# Side-chain chemistry at the interface between a minibinder and a bacterial monooxygenase

The binder covered a largely helical surface of a bacterial antibiotic biosynthesis monooxygenase, extending to a neighbouring loop and strand. This surface carried two arginines and a glutamate among alanine, proline and phenylalanine side chains.

Target sequence: MIVEIAELRVDPARHEEFGQALTQAVADVLSKAGGYRGHSILACMETPGRYVLQVNWETLEDHTVGFRESPAFAQWRAIIGPYFAQAPHVEHFVVKDARAN

Starting binder sequence: MSLLEKFLEAAVAVANKIDKGEDYSKEYKEAEYYYEKLAEALAKSGKKEALEGINAAKLVGIAIGVYIQALENGKSEEEGREAVQKRLEEILQ

All structures and binding outcomes described here were computed, and none rests on an experimental measurement.

The starting design, a helical protein of 93 residues, met the target mainly through helix 3. From that helix, Ile62 and Val66 lay against target Glu69, Ile68 against target Phe73 and Arg77, and Glu72 beside both arginines. Helix 1 contributed Ile18 and Asp19, and helix 4 contributed Arg87. Each variant was made from, and compared with, the best design so far, termed the incumbent. All mutations refer to the binder.

## 1. Gly61Ser + Glu72Arg

Gly61Ser + Glu72Arg was predicted to impair binding severely. The variant could not be placed reliably on the target. Gly61 had only grazed target residues 68–71, whereas Glu72 had formed salt bridges with target Arg68 and Arg77 and rested on Pro88. A positive charge between two arginines was a likely source of repulsion, although the serine may also have contributed.

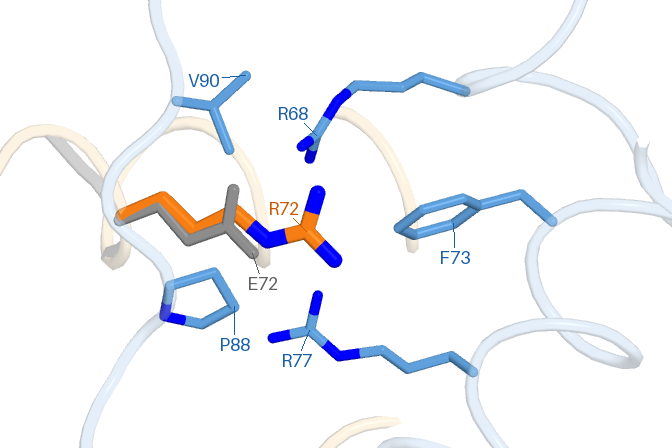
Glu72Arg overlaid on the incumbent's pose near target Arg68, Arg77 and Pro88, with the old side chain gray, the new one orange and target residues blue. In every panel, a dashed line is a polar contact in that particular model; the text goes by what most predictions agree on, which may be fewer bonds.

## 2. Ile62Asp + Ile64Ala

With Ile62Asp + Ile64Ala, predicted binding was greatly reduced, and no dependable complex emerged. On helix 3, Ile62 had packed against target Glu69, while Ile64 had brushed target Phe73 and Ala74. Aspartate may have set like charges side by side, and alanine removed hydrophobic bulk; their effects could not be separated.

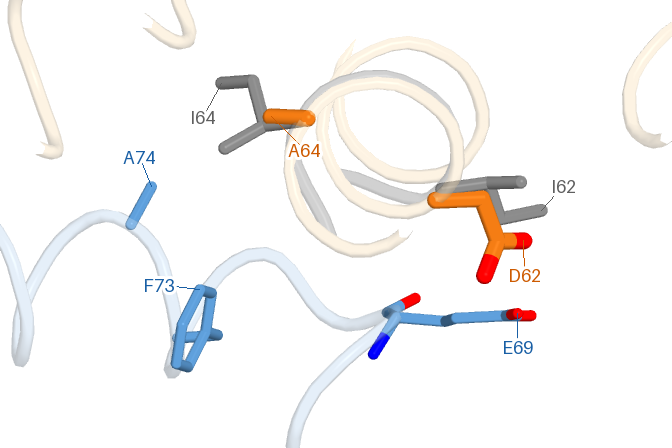
Ile62Asp + Ile64Ala overlaid on the incumbent's pose, with target Glu69, Phe73 and Ala74.

## 3. Ile18Lys

The Ile18Lys variant was expected to be a much weaker binder. Its position on the target was uncertain. From helix 1, Ile18 had covered target Ala74, Arg77 and Ala78. Lysine presumably suited the small nonpolar alanines poorly and brought a positive charge close to the arginine.

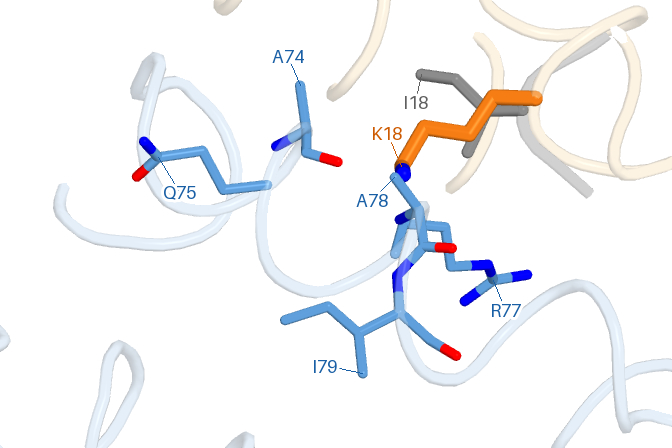
Ile18Lys overlaid on the incumbent's pose, with target Ala74, Arg77 and Ala78.

## 4. Ile62Asn + Gln69Tyr

Predicted binding fell sharply with Ile62Asn + Gln69Tyr, leaving no trustworthy binding geometry. Asparagine replaced the nonpolar group against target Glu69, and a bulky ring replaced Gln69 of helix 3, which had lightly touched target Thr64 and Arg68. Poorer packing or crowding could each have been responsible.

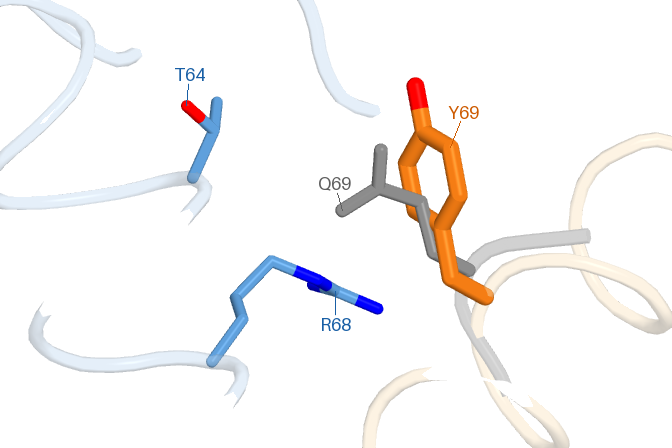
Gln69Tyr beside target Thr64 and Arg68.

## 5. Ile18Met + Asp19Gln

Ile18Met + Asp19Gln was predicted to impair binding heavily, and the complex became ill defined. Both original residues had contacted target Arg77, Asp19 through a salt bridge. Neutral glutamine could not supply that charge pairing, and flexible methionine may have covered target Ala74 and Ala78 less well than isoleucine.

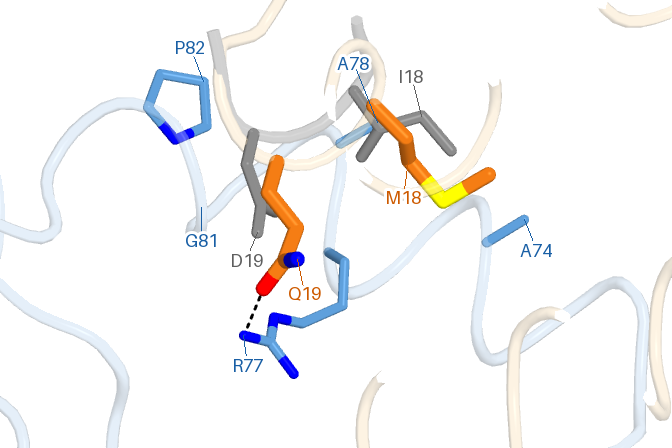
Ile18Met + Asp19Gln near target Ala74, Arg77 and Ala78.

## 6. Ala57Asp + Ile64Met

Ala57Asp + Ile64Met was expected to give a weaker binder. On helix 3, Asp57 lost alanine's marginal contact with target Pro71, and Met64 skimmed target Ala74 but no longer Phe73. Binder Gln69 gained a hydrogen bond to target Arg68, while binder Ile68 came away from target Arg77. The lost packing apparently outweighed the new bond.

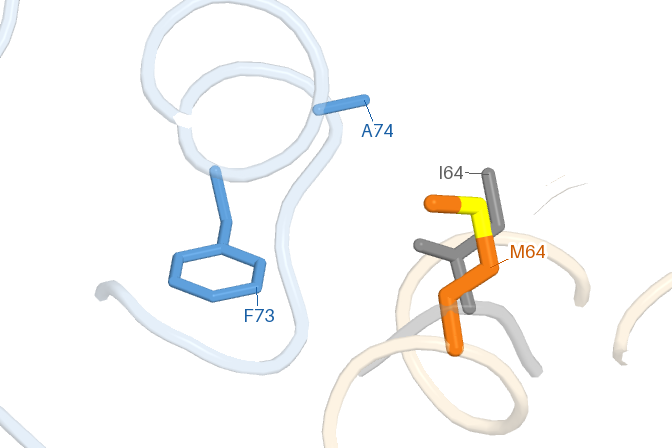
Ile64Met beside target Phe73 and Ala74.

## 7. Asp19Tyr

On its own, Asp19Tyr greatly reduced predicted binding. No convincing arrangement of the two chains remained. Tyrosine removed the carboxylate that had paired with target Arg77 and added a large ring. As with glutamine in variant 5, the missing charge offered the simplest explanation.

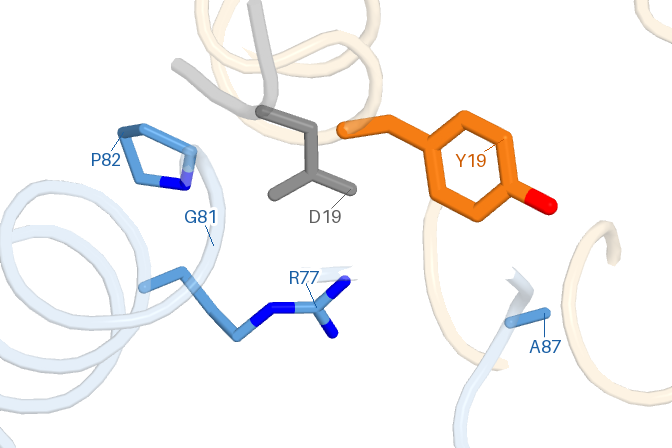
Asp19Tyr near target Arg77, Gly81 and Pro82.

## 8. Ile62Asn

Ile62Asn alone was predicted to impair binding severely, again without a reliable placement. It was therefore sufficient to account for variant 4, leaving the effect of Gln69Tyr unknown. Because asparagine is neutral, repulsion from target Glu69 could not be the whole explanation at this position; the packing of isoleucine's branched side chain probably mattered.

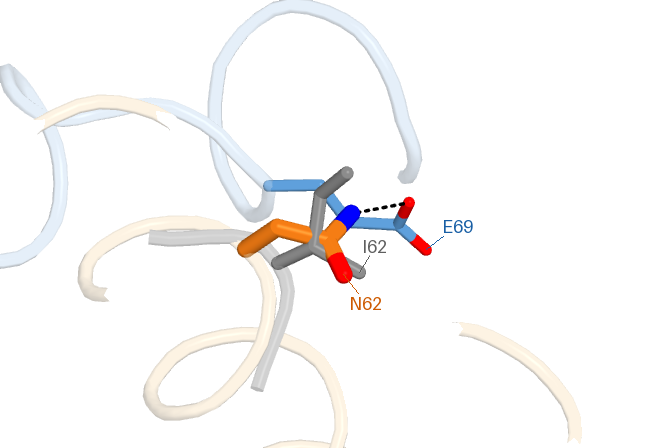
Ile62Asn beside target Glu69.

## 9. Ile64Met + Val66Tyr

A far weaker binder was expected from Ile64Met + Val66Tyr, whose docking was uncertain. Ile64 had lain at the edge of target Phe73 and Ala74, and Val66 against target Glu69. Since variant 6 had stayed in place with Met64, suspicion fell on tyrosine crowding the valine site, although it was not tested alone.

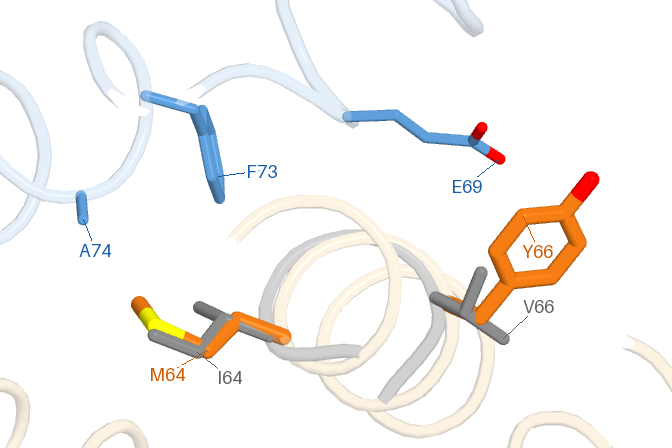
Ile64Met + Val66Tyr overlaid on the incumbent's pose, with target Glu69, Phe73 and Ala74.

## 10. Glu72Asp

Glu72Asp was predicted to improve binding, and the variant became the incumbent. Shorter by one methylene, aspartate kept the salt bridge with target Arg77 and the packing against Pro88 but gave up the bridge to Arg68. These contacts did not explain the gain. A less flexible acid may simply have fitted the site better.

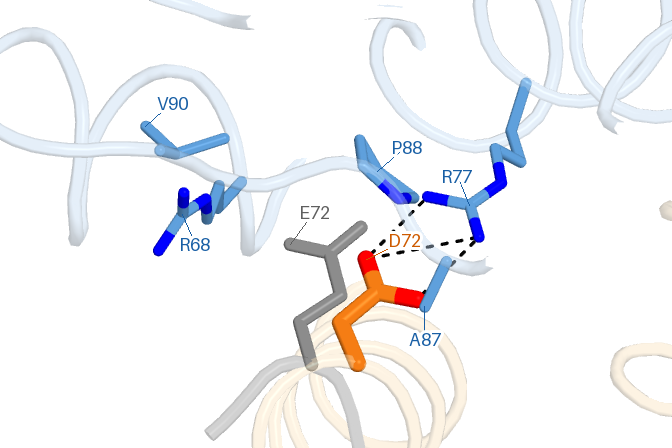
Glu72Asp among target Arg68, Arg77, Pro88 and Val90.

## 11. Gln69Arg + Arg87Gln

Predicted binding was drastically reduced by Gln69Arg + Arg87Gln, and the binder's position was unresolved. In the incumbent, Gln69 had rested against target Arg68, and Arg87 had formed a salt bridge with target Glu69. The pair thus placed a cation beside an arginine and withdrew one from a glutamate, either of which was plausibly costly.

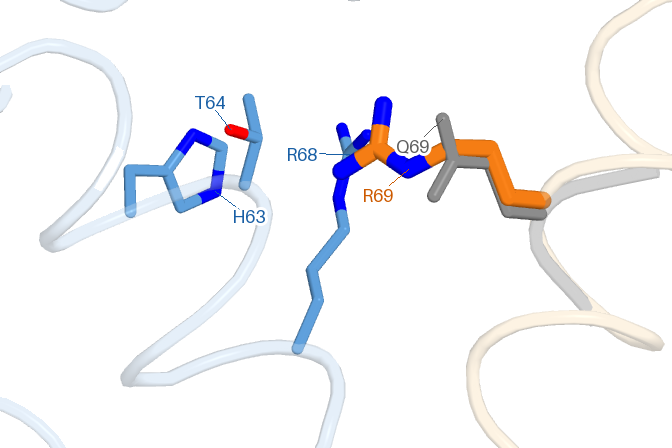
Gln69Arg overlaid on the incumbent's pose, with target Thr64 and Arg68.

## 12. Gly61Ala + Ile62Thr

Gly61Ala + Ile62Thr was expected to yield a stronger binder and was carried forward with Asp72. Ala61 packed against target Ser70 and Pro71, which glycine had scarcely reached, and Thr62 maintained the contact with target Glu69. Alanine's methyl group may have filled a gap while favoring the helix. Threonine, unlike aspartate or asparagine, retained isoleucine's β-branching, which might explain its acceptance. Neither mutation could be credited alone.

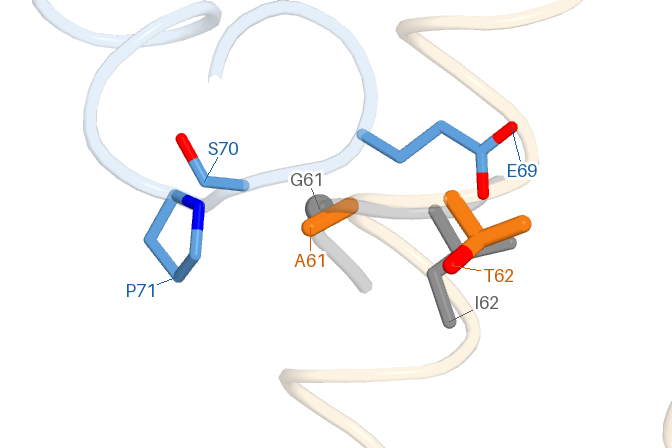
Gly61Ala + Ile62Thr against target Glu69, Ser70 and Pro71.

## 13. Gln69Thr

Gln69Thr left predicted binding essentially unchanged, so the incumbent was retained. By this stage, Gln69 packed against target Thr64 and Arg68 and hydrogen-bonded to the Thr64 backbone. Threonine lost Thr64 but kept the packing on Arg68 and formed a hydrogen bond to it. One polar interaction seemingly compensated for another.

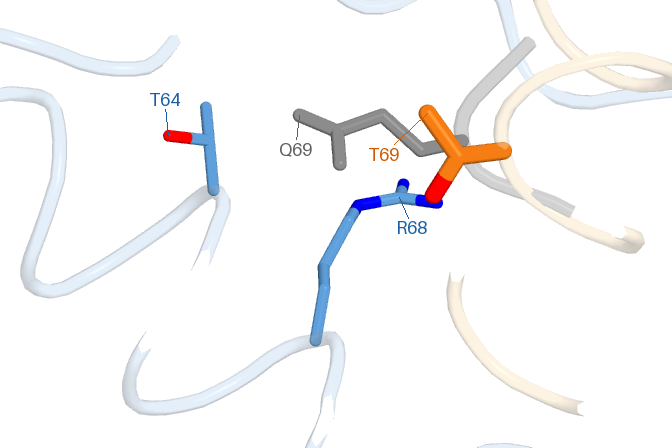
Gln69Thr beside target Thr64 and Arg68.

## 14. Thr62Gln + Asp72Leu

Thr62Gln + Asp72Leu was predicted to impair binding profoundly, and no credible complex was obtained. In the current incumbent, Asp72 bridged target Arg68 and Arg77, packed against Pro88 and Val90, and shared a backbone hydrogen bond with Val90. Leucine could form neither salt bridge, while glutamine removed the β-branched residue facing target Glu69. Both changes may have contributed.

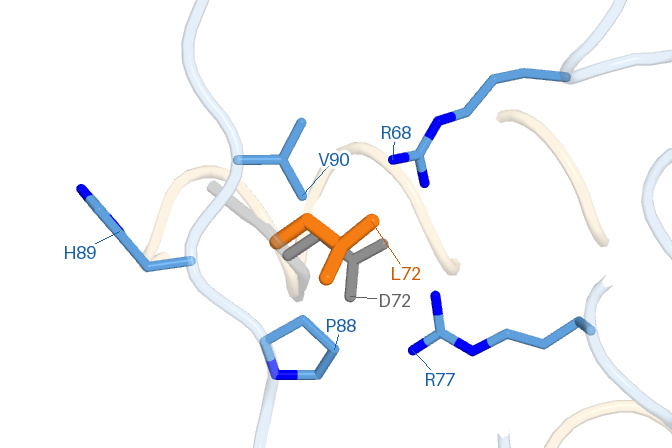
Asp72Leu overlaid on the incumbent's pose, with target Arg68, Arg77, Pro88 and Val90.

## 15. Asp19Met + Ala61Met

The Asp19Met + Ala61Met variant was expected to be a much weaker binder. Met19 lost the salt bridge and only glanced off target Arg77, Gly81 and Pro82. Met61 still lay against target Ser70 and Pro71, but binder Val66 parted from target Glu69. The missing acid echoed variants 5 and 7, though added bulk at position 61 might also have shifted helix 3.

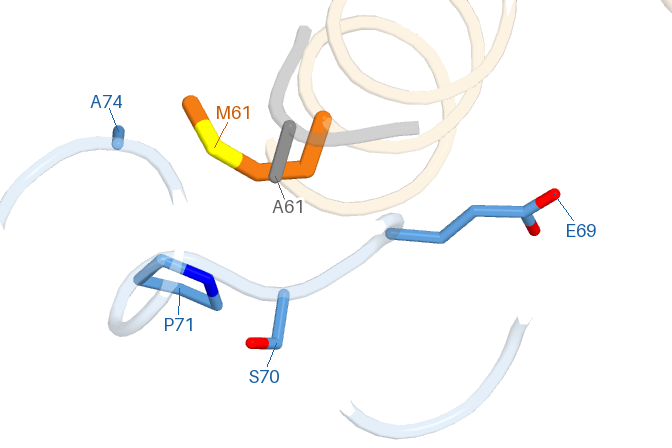
Ala61Met near target Glu69, Ser70 and Pro71.

## 16. Gly46Glu + Ala57Glu

Predicted binding was improved by Gly46Glu + Ala57Glu, and this variant replaced the incumbent. Loop position 46 had no persistent target contact before or after. Glu57 packed against target Pro71, where the incumbent's alanine had made no lasting contact. Its longer side chain may have supplied reach that aspartate lacked in variant 6, but an indirect contribution from Glu46 remained possible.

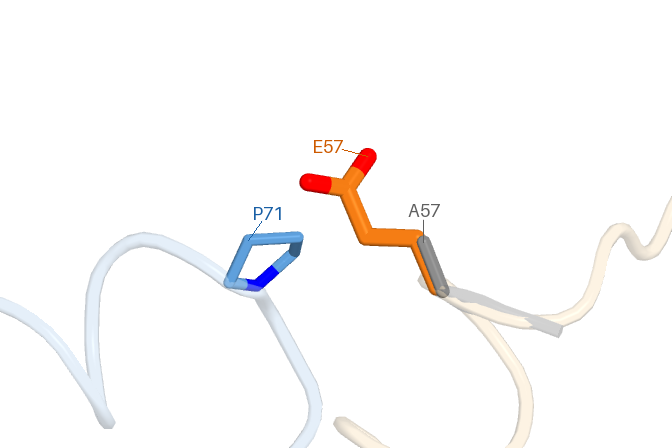
Ala57Glu beside target Pro71.

## 17. Val66Ile + Arg87Asn

Val66Ile + Arg87Asn greatly reduced predicted binding. Ile66 still packed against target Glu69, but Asn87 lost the salt bridge to it and made no other stable contact. Binder Thr62 also separated from that glutamate. Together with variant 11, this suggested a need for the long, positive side chain on helix 4, although Arg87 was never mutated alone.

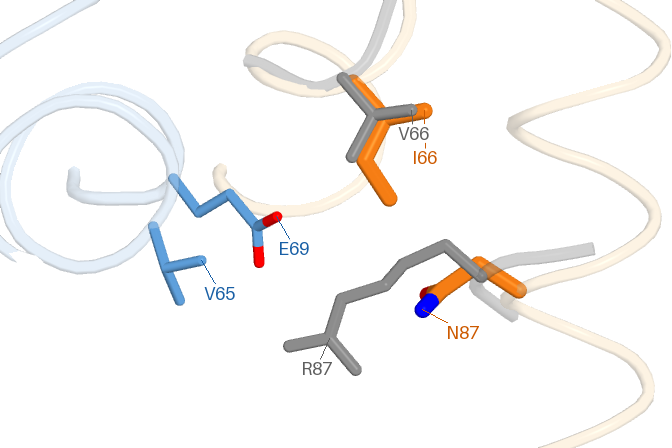
Val66Ile + Arg87Asn near target Val65 and Glu69.

## 18. Asp72Ser

The single mutation Asp72Ser was predicted to impair binding severely. Serine lost both salt bridges and the backbone hydrogen bond, merely brushing target Arg77 and residues 88–90. Binder Asp19 also stopped packing against target Arg77, and binder Gln69 and Asn73 lost hydrogen bonds to the backbones of target Thr64 and Val90, respectively. The carboxylate therefore appeared to anchor a wider network.

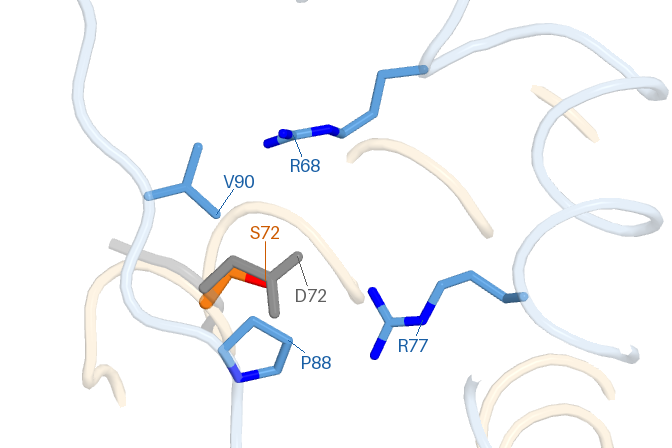
Asp72Ser among target Arg68, Arg77, Pro88 and Val90.

## 19. Glu57Ser + Gly65Lys

With Glu57Ser + Gly65Lys, a far weaker binder was expected, and its placement was unreliable. Serine shortened the side chain that had reached target Pro71. Gly65 of helix 3 had just touched target Arg68 and Phe73, so lysine may have crowded the interface and repelled the arginine. The two effects were not separated.

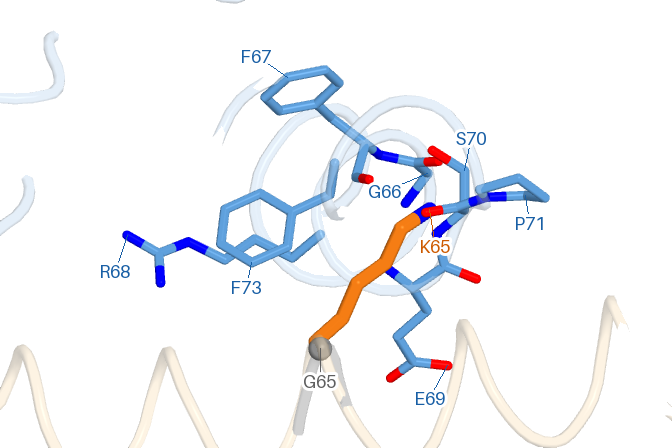
Gly65Lys overlaid on the incumbent's pose, with target Arg68, Glu69 and Phe73.

## The resulting design and the preferences of the target

Variant 16 was the best design overall, carrying Gly46Glu + Ala57Glu + Gly61Ala + Ile62Thr + Glu72Asp. It was expected to be a much stronger binder than the starting design, and its interface was modelled with confidence.

Final binder sequence: MSLLEKFLEAAVAVANKIDKGEDYSKEYKEAEYYYEKLAEALAKSEKKEALEGINAEKLVATAIGVYIQALDNGKSEEEGREAVQKRLEEILQ

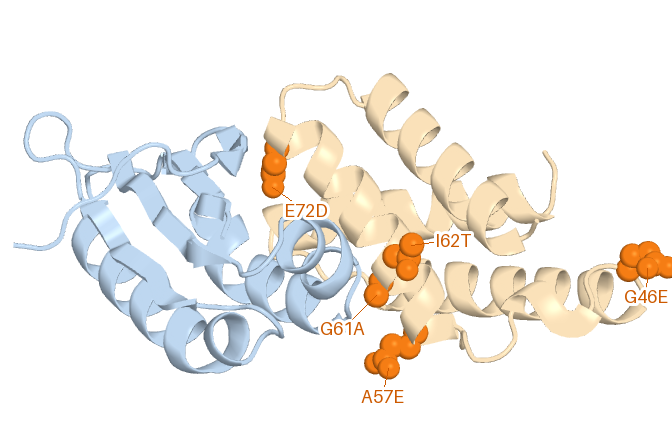
The whole final complex, with the target pale blue, the binder pale orange and side chains that differ from the start as orange spheres.

The predictions favored charge complementarity supported by close packing. The clearest preferences were for aspartate at binder positions 19 and 72, which between them engaged target Arg77 and Arg68. Binder Arg87 paired with target Glu69, though the evidence for it came only from double mutants.

Around these charges, the predictions favored nonpolar Ile18 against target Arg77 and Ala78, and compact β-branched residues at binder positions 62 and 66 against target Glu69. Binder Ala61 and Glu57, each introduced with a second mutation, covered target Pro71. Binder Ile68, packed against target Phe73 and Arg77, was never varied, while position 69 accepted either glutamine or threonine.

The changes to avoid, on this computed evidence, were removing either aspartate's charge, placing cations near the target's arginines and putting asparagine at binder position 62. Loss of Arg87 and large side chains at binder positions 61, 65 or 66 also appeared unfavorable, with less certainty.